Interviewer: The target is an acyl carrier protein from an Actinomycetes bacterium: MNGHKAAGDAVRALVLDEVLRIAPDIEPSALDDTADLRRTADLDSLDFQTLIEAIAARTGVVVPEGDYQQVRSLQGMTDYISSRMG

The starting antibody Fv, numbered sequentially along each chain, is: VH: QVQLVQSGAEVKKPGSSVKVSCKASGGTFNNFNFSWVRQAPGQGLEWMGGIYSTIGFTNYAQKFQGRVTITADESTSTAYMELSSLRSEDTAVYYCARKEFPYNTLDFWGQGTLVTVSS VL: DIVMTQSPDSLAVSLGERATINCKSSQSLYNSNTGKNKLAWYQQKPGQPPKLLIYWASTRASGVPDRFSGSGSGTDFTLTISSLQAEDVAVYYCQQNFDYTYTFGQGTKVEIK

Co-folded model of the target and the binder:
């Protein structure tokens, strides 16, 4: 489904933008979308919560603490957010 | 308390374009996600397309691809729908509608804008 | 595009009796990521915009009377009005929001018998 893929790409760009605001030293082209963001971007628990809250503020999609295991990577976050926006 | 107020009725000639506005008020908005739905006289609801302003994404029903343009201006809380190359079959009431998290259904609707296309 | 098909096209029901409207989608509306069936029901009275009744197949929107209920999953869904009232005379639409499109069924007109 072309529209669903395009929405996913747009959500990924939003998520990456928020990651880069917190961790500006990351090279986007070198990111492994399946890798753990906390490890890859050296985020502590407060940073990760800040990321979650920033995404919720922009998208309206709240990630409850019970779902944090689903959103540990860029791909996981993208899938979680995009499936709940549309 | 969200309200969507649309621009007034229009009479258009075949081949022309129409642009309908939809101003949102009466709430705090985290995002500007709007859909446009039309209804020809005596007919059902037909989704035309929508915009997800926060992620810069616009999606159109295949039937309208190439003729419809949907935009939003967040500074004025206003969504727009422009339909070009109008035909008599485009005579309809045009609704804007907006979703609210978390269910993403069309839960707030404007009053509708009658667009009449006649020669 | 996901095609939504309602049955019947029109329905006449005596006051206080049960009205049942069916909706079938051309593909599953179950989103495994969210665990939700992305199906909604709307009511439209003459001269008015549509009003949301049911979302996620079975959840009533705020302010919707208990006599309205939704059921089903996957591709087959049902709206039930358990005891039809005079104010329930309207056209009812199912609508999918599974794939960033918002396809509507053709509508079911409910009348008093």
């Amino acid at each position: 489904m072309n529209g669903h893929k395009a929405a996913g790409d747009a959500v990924r760009a939003l998520v990456l933008d928020e990651v880069l605001r917190i961790a500006p030293d990351i090279e986007p082209s070198a990111l492994d979308d399946t890798a753990d963001l906390r490890r890859t971007a050296d985020l502590d628990s407060l940073d990760f919560q800040t990321l979650i809250e920033a995404i919720a503020a922009r998208t309206g999609v709240v990630v409850p603490e019970g779902d944090y295991q689903q959103v540990r990577s860029l791909q996981g976050m993208t899938d979680y957010i995009s499936s709940r926006m549309g | 308390q969200v309200q969507l107020v649309q621009s007034g009725a229009e009479v258009k000639k075949p081949g022309s374009s129409v642009k309908v506005s939809c101003k949102a008020s009466g709430g705090t908005f985290n995002n500007f996600n709007f859909s446009w739905v039309r209804q020809a006289p005596g007919q059902g609801l037909e989704w035309m397309g929508g915009i997800y302003s926060t992620i810069g994404f616009t999606n159109y029903a295949q039937k309208f691809q190439g003729r419809v343009t949907i935009t939003a201006d967040e500074s004025t809380s206003t969504a727009y729908m422009e339909l070009s190359s109008l035909r008599s079959e485009d005579t309809a009431v045009y609704y804007c509608a907006r979703k609210e998290f978390p269910y993403n259904t069309l839960d707030f609707w404007g009053q509708g804008t009658l667009v009449t296309v006649s020669s | 595009d996901i095609v939504m098909t309602q049955s019947p096209d029109s329905l006449a029901v005596s006051l206080g009796e049960r009205a049942t409207i069916n909706c079938k989608s051309s593909q599953s509306l179950y989103n495994s990521n969210t665990g939700k069936n992305k199906l909604a029901w709307y009511q439209q009275k003459p001269g008015q915009p549509p009003k949301l009744l049911i979302y996620w197949a079975s959840t009533r929107a705020s302010g919707v009377p208990d006599r309205f209920s939704g059921s089903g999953s996957g591709t087959d869904f049902t709206l039930t009005i358990s005891s039809l009232q005079a104010e329930d005379v309207a056209v009812y639409y199912c609508q999918q929001n599974f794939d960033y499109t918002y396809t509507f069924g053709q509508g079911t007109k409910v009348e008093i018998k």

All structures and binding effects here are predicted by computation, not measured in a laboratory.

Does mutating H:Phe57 to Ala push the predicted affinity up or down?

Designer: Down, sharply. In CDR-H2, the ring rests against the target's Gly3, Ala6 and Ala7. With alanine, the complex cannot be placed reliably. Such small target residues probably need a large side chain to cover them.

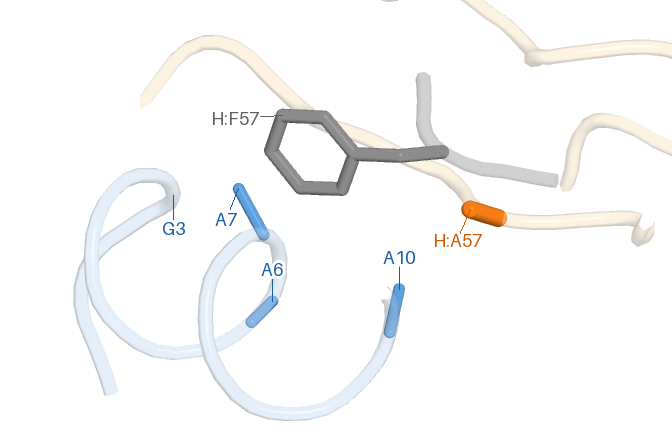
H:Phe57 to Ala near target Gly3, Ala6 and Ala7, with the old side chain gray, the new orange and the target blue. Only one of the repeated predictions is pictured each time, with dashes for its possible hydrogen bonds; some don't hold up in repeat predictions, and the text doesn't count them.

Interviewer: How is predicted binding affected by H:Asn31 to Ile together with L:Gly35 to Gln?

Designer: Positively, and this candidate becomes the reference. In CDR-H1, asparagine only grazes the target's Thr59, while isoleucine settles against it. Neither residue at L:35 makes steady contact, and L:Asn33 loses a hydrogen bond to target Ser83. The added nonpolar contact may help, but neither mutation is isolated.

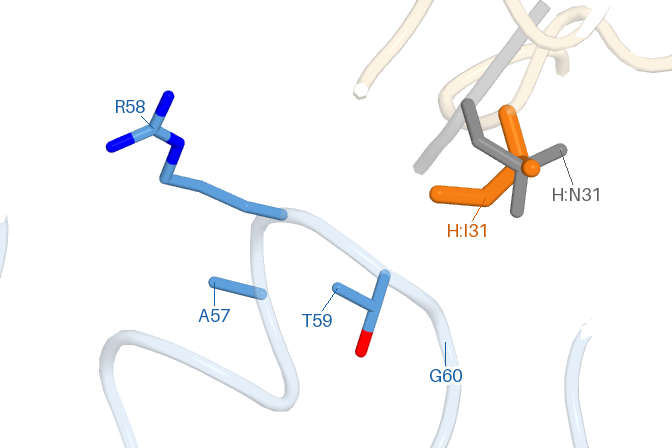
H:Asn31 to Ile beside target Arg58, Thr59 and Gly60.

Interviewer: Is the candidate with H:Ile55 to Leu and L:Tyr100 to Ser predicted to bind worse than the reference?

Designer: Yes, far worse, with no dependable binding mode. H:Ile55 in CDR-H2 contacts the target's Ala10, Val11 and Met85. L:Tyr100 in CDR-L3 spans both target ends, including Ala7 and Met85, and hydrogen-bonds to the Ser82 and Gly86 backbones. Losing that ring or reshaping the isoleucine could each be responsible.

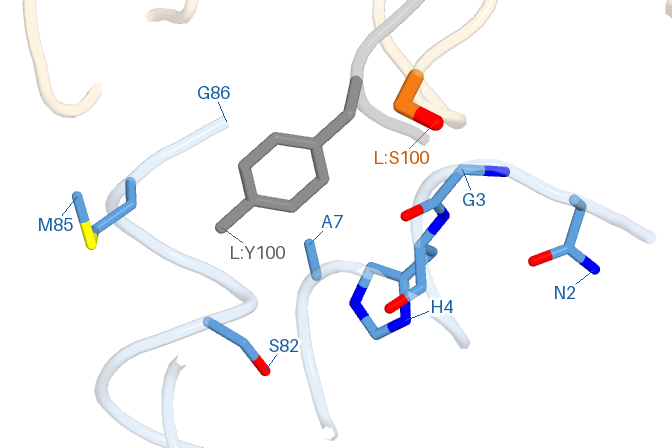
L:Tyr100 to Ser, overlaid on the earlier pose, near target Ala7, Ser82, Met85 and Gly86.

Interviewer: Is the computed effect of L:Asn33 to Gly on affinity positive, negative or null?

Designer: Negative. This CDR-L1 asparagine lies against the target's Ser83 and hydrogen-bonds to Arg84. Glycine offers only a backbone bond to Arg84. H:Ile55 gains contact with target Leu14, but that apparently cannot replace the missing side chain.

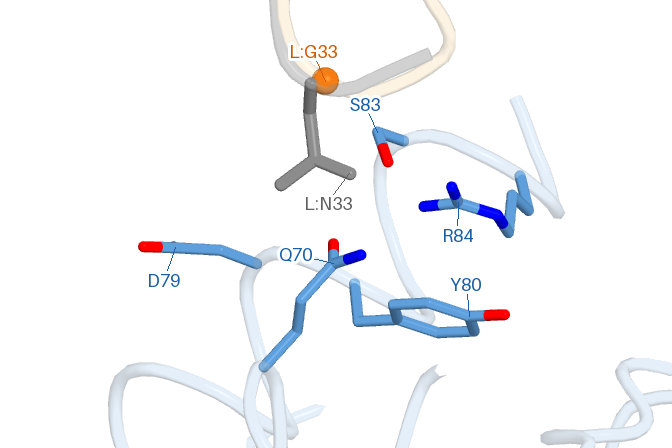
L:Asn33 to Gly near target Ser83 and Arg84.

Interviewer: Is H:Tyr52 to Asn expected to improve binding, or is it a liability?

Designer: It's a serious liability, leaving the modelled pose uncertain. The tyrosine only brushes the target's Met85 and Gly86, so contacts alone don't explain this. Its ring may support the shape of CDR-H2.

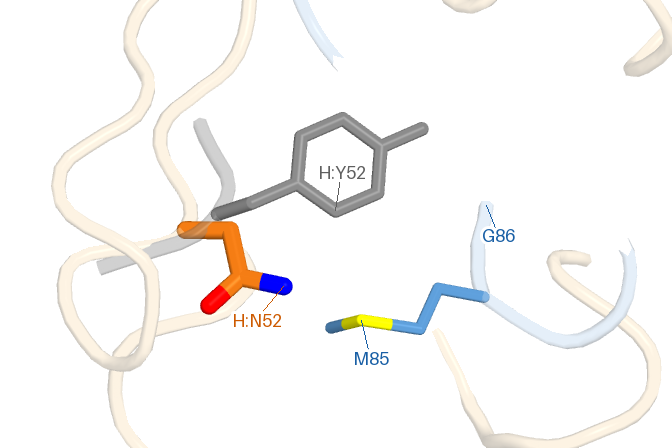
H:Tyr52 to Asn near target Met85 and Gly86.

Interviewer: Does H:Phe57 to Leu, with L:Asn31 to Tyr, make the modelled binder stickier?

Designer: No, much less sticky, and no trustworthy pose emerges. The ring over target Gly3, Ala6 and Ala7 is gone, and a bulky one replaces a CDR-L1 residue that skims target Ser83. Lost coverage, crowding or both could be at work.

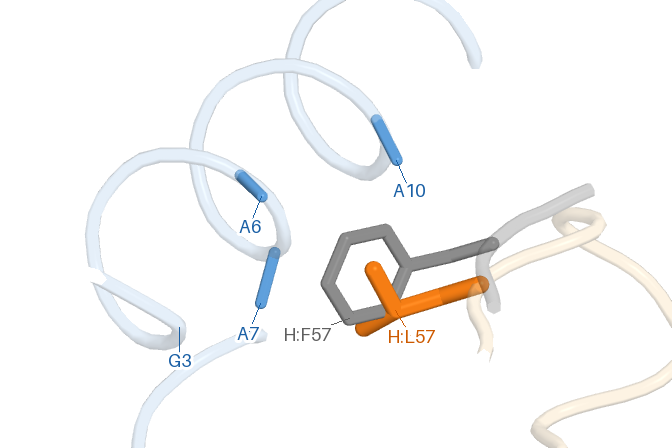
H:Phe57 to Leu near target Gly3, Ala6 and Ala7.

Interviewer: Which way does L:Asn31 to Gln move the predicted affinity?

Designer: Neither way, it seems, so the reference stays. The longer amide reaches the target's Ser83 and hydrogen-bonds to its backbone. However, L:Lys38 loses its bond to that backbone, and L:Asn33 loses its Ser83 contact and Arg84 bond. It looks like an even trade.

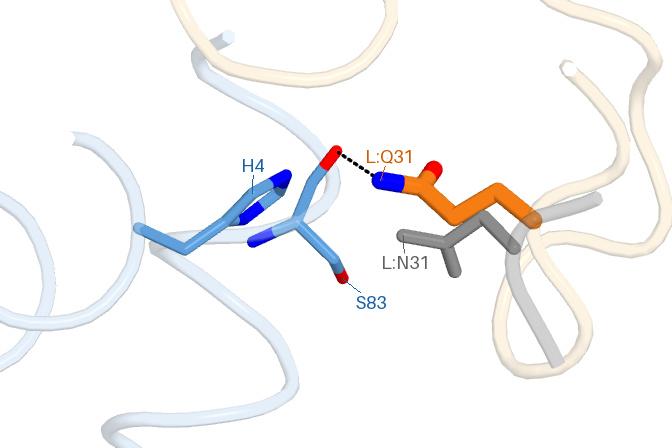
L:Asn31 to Gln near target His4 and Ser83.

Interviewer: How is modelled binding affected by H:Ile55 to Tyr?

Designer: Very negatively, with no reliable docking. Isoleucine fits the nonpolar patch formed by the target's helical Ala10, Val11 and Met85. A long ring ending in a hydroxyl probably cannot fit there.

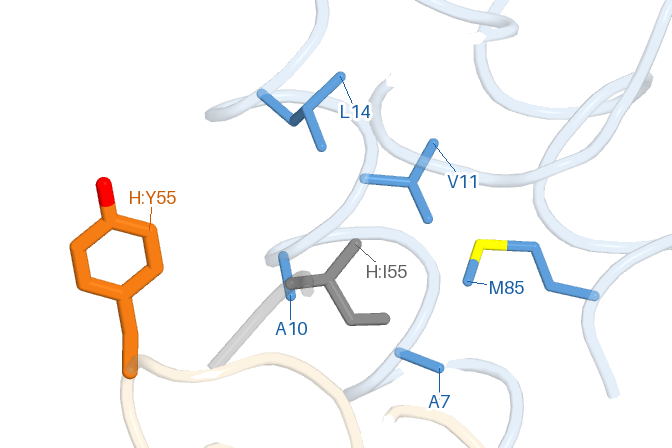
H:Ile55 to Tyr, overlaid on the earlier pose, near target Ala10, Val11, Leu14 and Met85.

Interviewer: Is H:Ile55 to Met predicted to be worse than the reference?

Designer: Yes, far worse, and again the pose is uncertain. Methionine is also nonpolar, so hydrophobicity alone seems insufficient. That patch may need isoleucine's compact, branched shape.

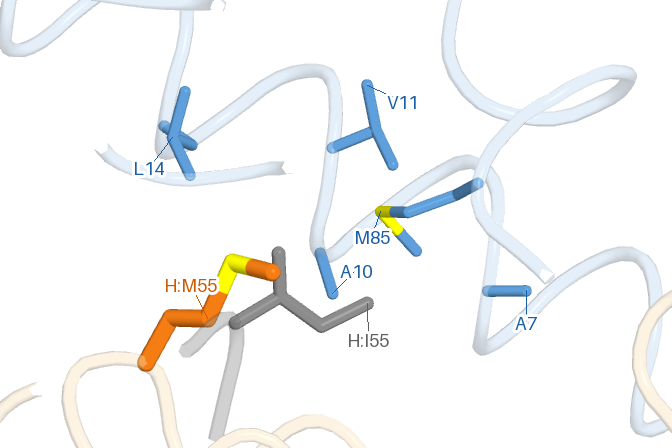
H:Ile55 to Met near target Ala10, Val11, Leu14 and Met85.

Interviewer: Is the predicted effect of L:Tyr100 to Trp positive, negative or null?

Designer: Positive, making this the new reference. Tryptophan gives up the hydrogen bond to target Ser82 and the Gly3 contact, but keeps the backbone-to-backbone bond with Gly86 and reaches Asn2 and Val11. H:Ile55 gains target Leu14, while H:Phe57 shifts from Gly3 to His4. The broader ring probably fills the space between the target's first and last helices better.

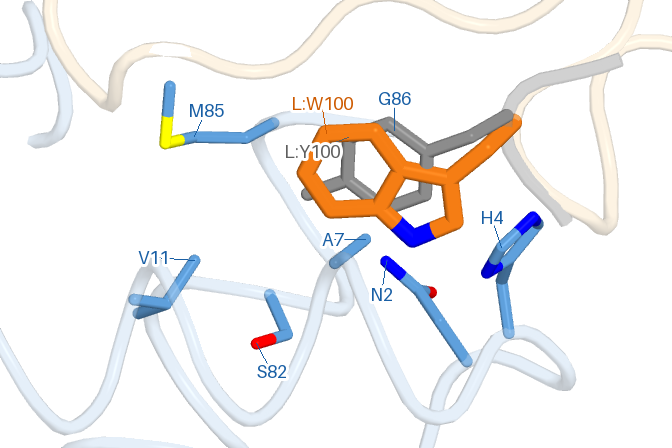
L:Tyr100 to Trp among target His4, Ala7, Val11, Met85 and Gly86.

Interviewer: Should we expect L:Asn33 to Gln to help binding or hinder it?

Designer: Neither; it's neutral and isn't kept. Glutamine retains the contact with target Ser83 that glycine lacks, and bonds to Arg84 through its own backbone. L:Asp99 gains a hydrogen bond to target His4, while H:Phe57 loses His4 and L:Trp100 loses Asn2.

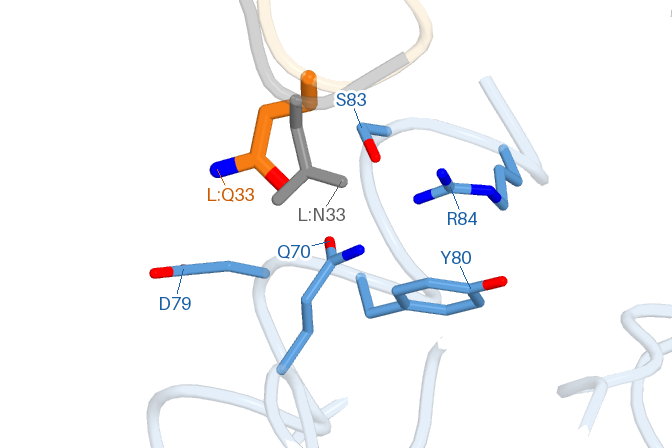
L:Asn33 to Gln near target Ser83 and Arg84.

Interviewer: Does H:Phe57 to Leu, on its own, make the modelled binder stickier?

Designer: No, less sticky. Leucine still covers the target's Ala6 and Ala7 but misses His4, and L:Trp100 loses target Asn2. Together with the alanine result, this suggests that a broad, flat ring suits the surface.

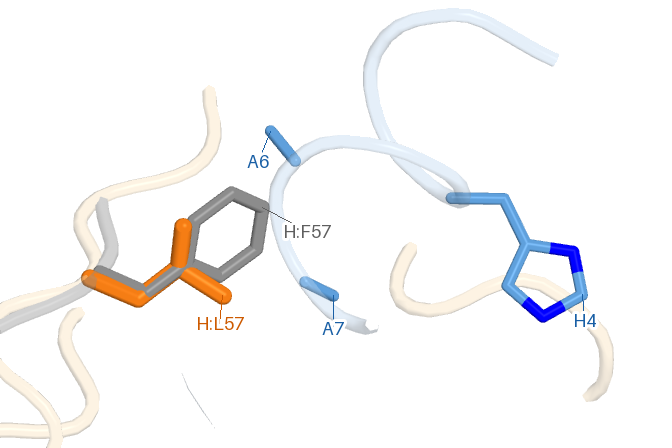
H:Phe57 to Leu near target His4, Ala6 and Ala7.

Interviewer: Does H:Phe101 to Ile send the predicted affinity up or down?

Designer: Up, and it becomes the reference. In the previous model, this CDR-H3 ring only skims the target's Thr59, Arg84 and Met85. Isoleucine nestles against Val61 and Met85, and H:Pro102 now meets target Arg84, although L:Trp100 loses Asn2. The smaller residue may let the loop sit closer.

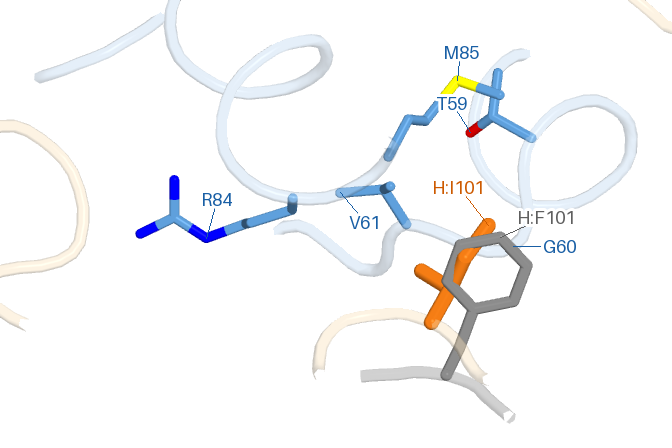
H:Phe101 to Ile near target Val61, Arg84 and Met85.

Interviewer: What does L:Asn97 to Met do to computed binding?

Designer: Very little, so it isn't adopted. Both versions of this CDR-L3 residue have only marginal contact with the target's Gly86. L:Asp99 loses contact with target His4 at no evident cost.

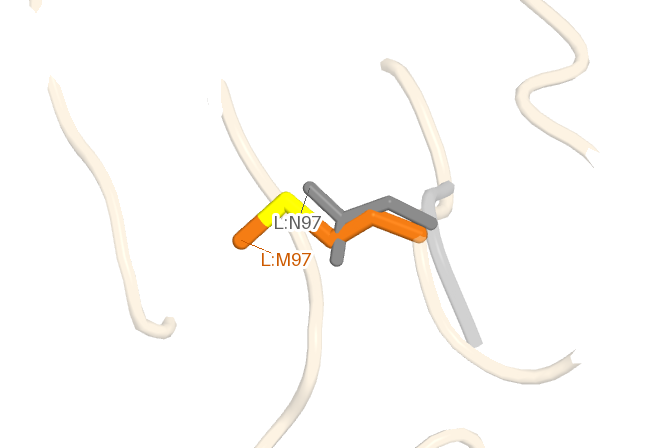
L:Asn97 to Met, with no target residue close enough to draw.

Interviewer: Is H:Asp107 to Leu predicted to bind worse than the reference?

Designer: No, they're comparable, and the reference stands. Neither side chain at this CDR-H3 position steadily contacts the target, which probably explains why removing the charge matters little.

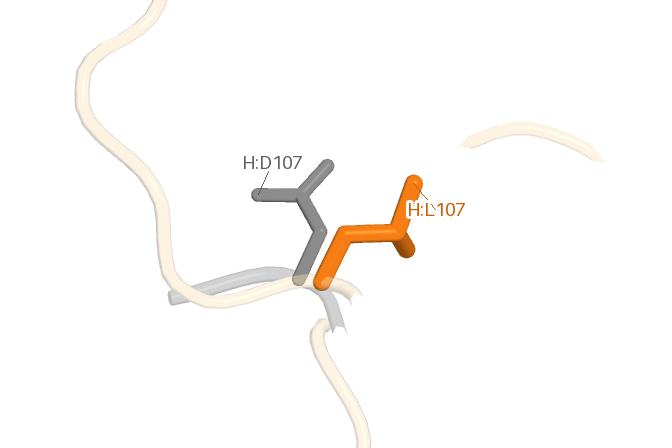
H:Asp107 to Leu, with no target residue close enough to draw.

Interviewer: Is the modelled effect of H:Asn104 to Gly plus L:Trp100 to Phe positive, negative or null?

Designer: Negative. Glycine in CDR-H3 loses the hydrogen bond to the target's Arg84 backbone and the contact with Gly86. Phenylalanine loses target His4, Val11 and the backbone bond to Gly86. Either loss could matter, and this candidate cannot separate them.

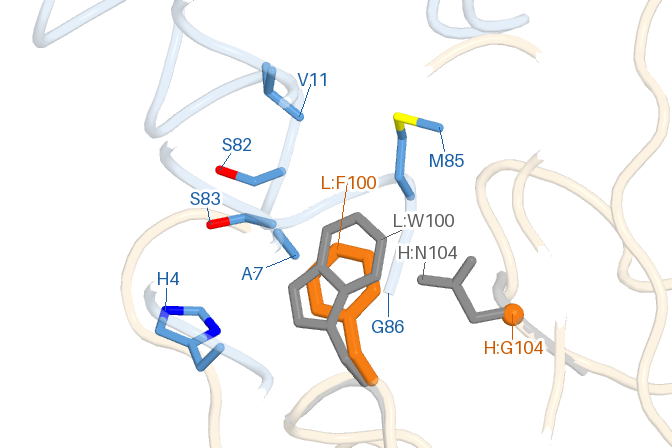
L:Trp100 to Phe and H:Asn104 to Gly near target His4, Val11, Met85 and Gly86.

Interviewer: Is H:Ile101 to Trp, with L:Asn97 to Ser, a predicted improvement or a liability?

Designer: It's a liability. Tryptophan lies along the target's Gly60, Val61 and Val62 and hydrogen-bonds to the Gly60 backbone, but leaves Met85, while H:Pro102 loses target Arg84. Serine, like asparagine, hardly reaches target Gly86. I suspect the bulky ring, though the paired mutation leaves that open.

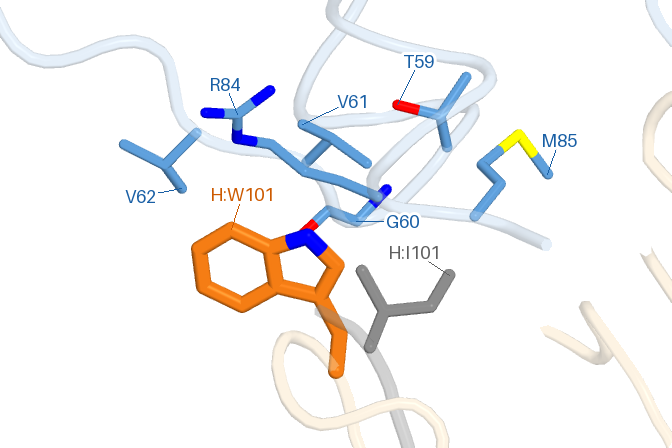
H:Ile101 to Trp near target Gly60, Val61, Val62 and Met85.

Interviewer: Does H:Gly56 to Asp make the binder stickier in the predictions?

Designer: No, about equally sticky, so glycine stays. Although it lies between H:Ile55 and H:Phe57, neither residue here makes lasting contact with the target.

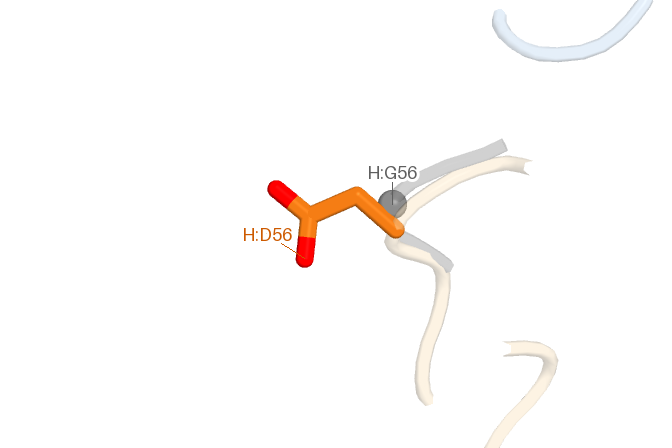
H:Gly56 to Asp, with no target residue close enough to draw.

Interviewer: Which design comes out best overall?

Designer: The one carrying H:Asn31 to Ile, L:Gly35 to Gln, L:Tyr100 to Trp and H:Phe101 to Ile. It is predicted to bind far better than the start, with a confidently modelled interface. Its sequence is: VH: QVQLVQSGAEVKKPGSSVKVSCKASGGTFNIFNFSWVRQAPGQGLEWMGGIYSTIGFTNYAQKFQGRVTITADESTSTAYMELSSLRSEDTAVYYCARKEIPYNTLDFWGQGTLVTVSS VL: DIVMTQSPDSLAVSLGERATINCKSSQSLYNSNTQKNKLAWYQQKPGQPPKLLIYWASTRASGVPDRFSGSGSGTDFTLTISSLQAEDVAVYYCQQNFDWTYTFGQGTKVEIK

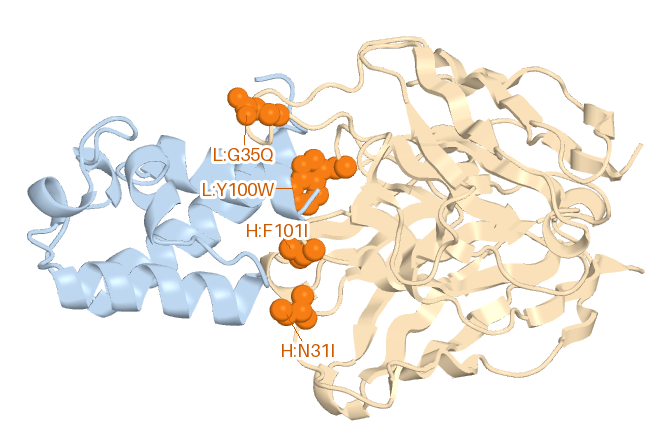
The final complex, with the target pale blue, the binder pale orange and the side chains changed from the start as orange spheres.

Interviewer: What does this target want from a binder?

Designer: The predictions favor closely fitted nonpolar side chains where its first and last helices meet. That means tryptophan at L:100 across target Ala7, Val11 and Met85, phenylalanine at H:57 over Ala6 and Ala7, and isoleucine at H:55 against Ala10, Val11, Leu14 and Met85. They also favor compact isoleucine at H:101 beside target Val61, and keeping H:Tyr52 next to Met85.

Around that core, the models retain hydrogen bonds from H:Thr54, L:Lys38 and H:Asn104 to the target's Arg58, Ser83 and Arg84 backbones, respectively. Either amide serves at L:33.

The predictions argue against shrinking H:57 or H:52, putting tyrosine or methionine at H:55, glycine at L:33, and probably large rings at H:101. Single mutations at H:56, H:107 and L:97, which have little or no target contact, bring no predicted gain.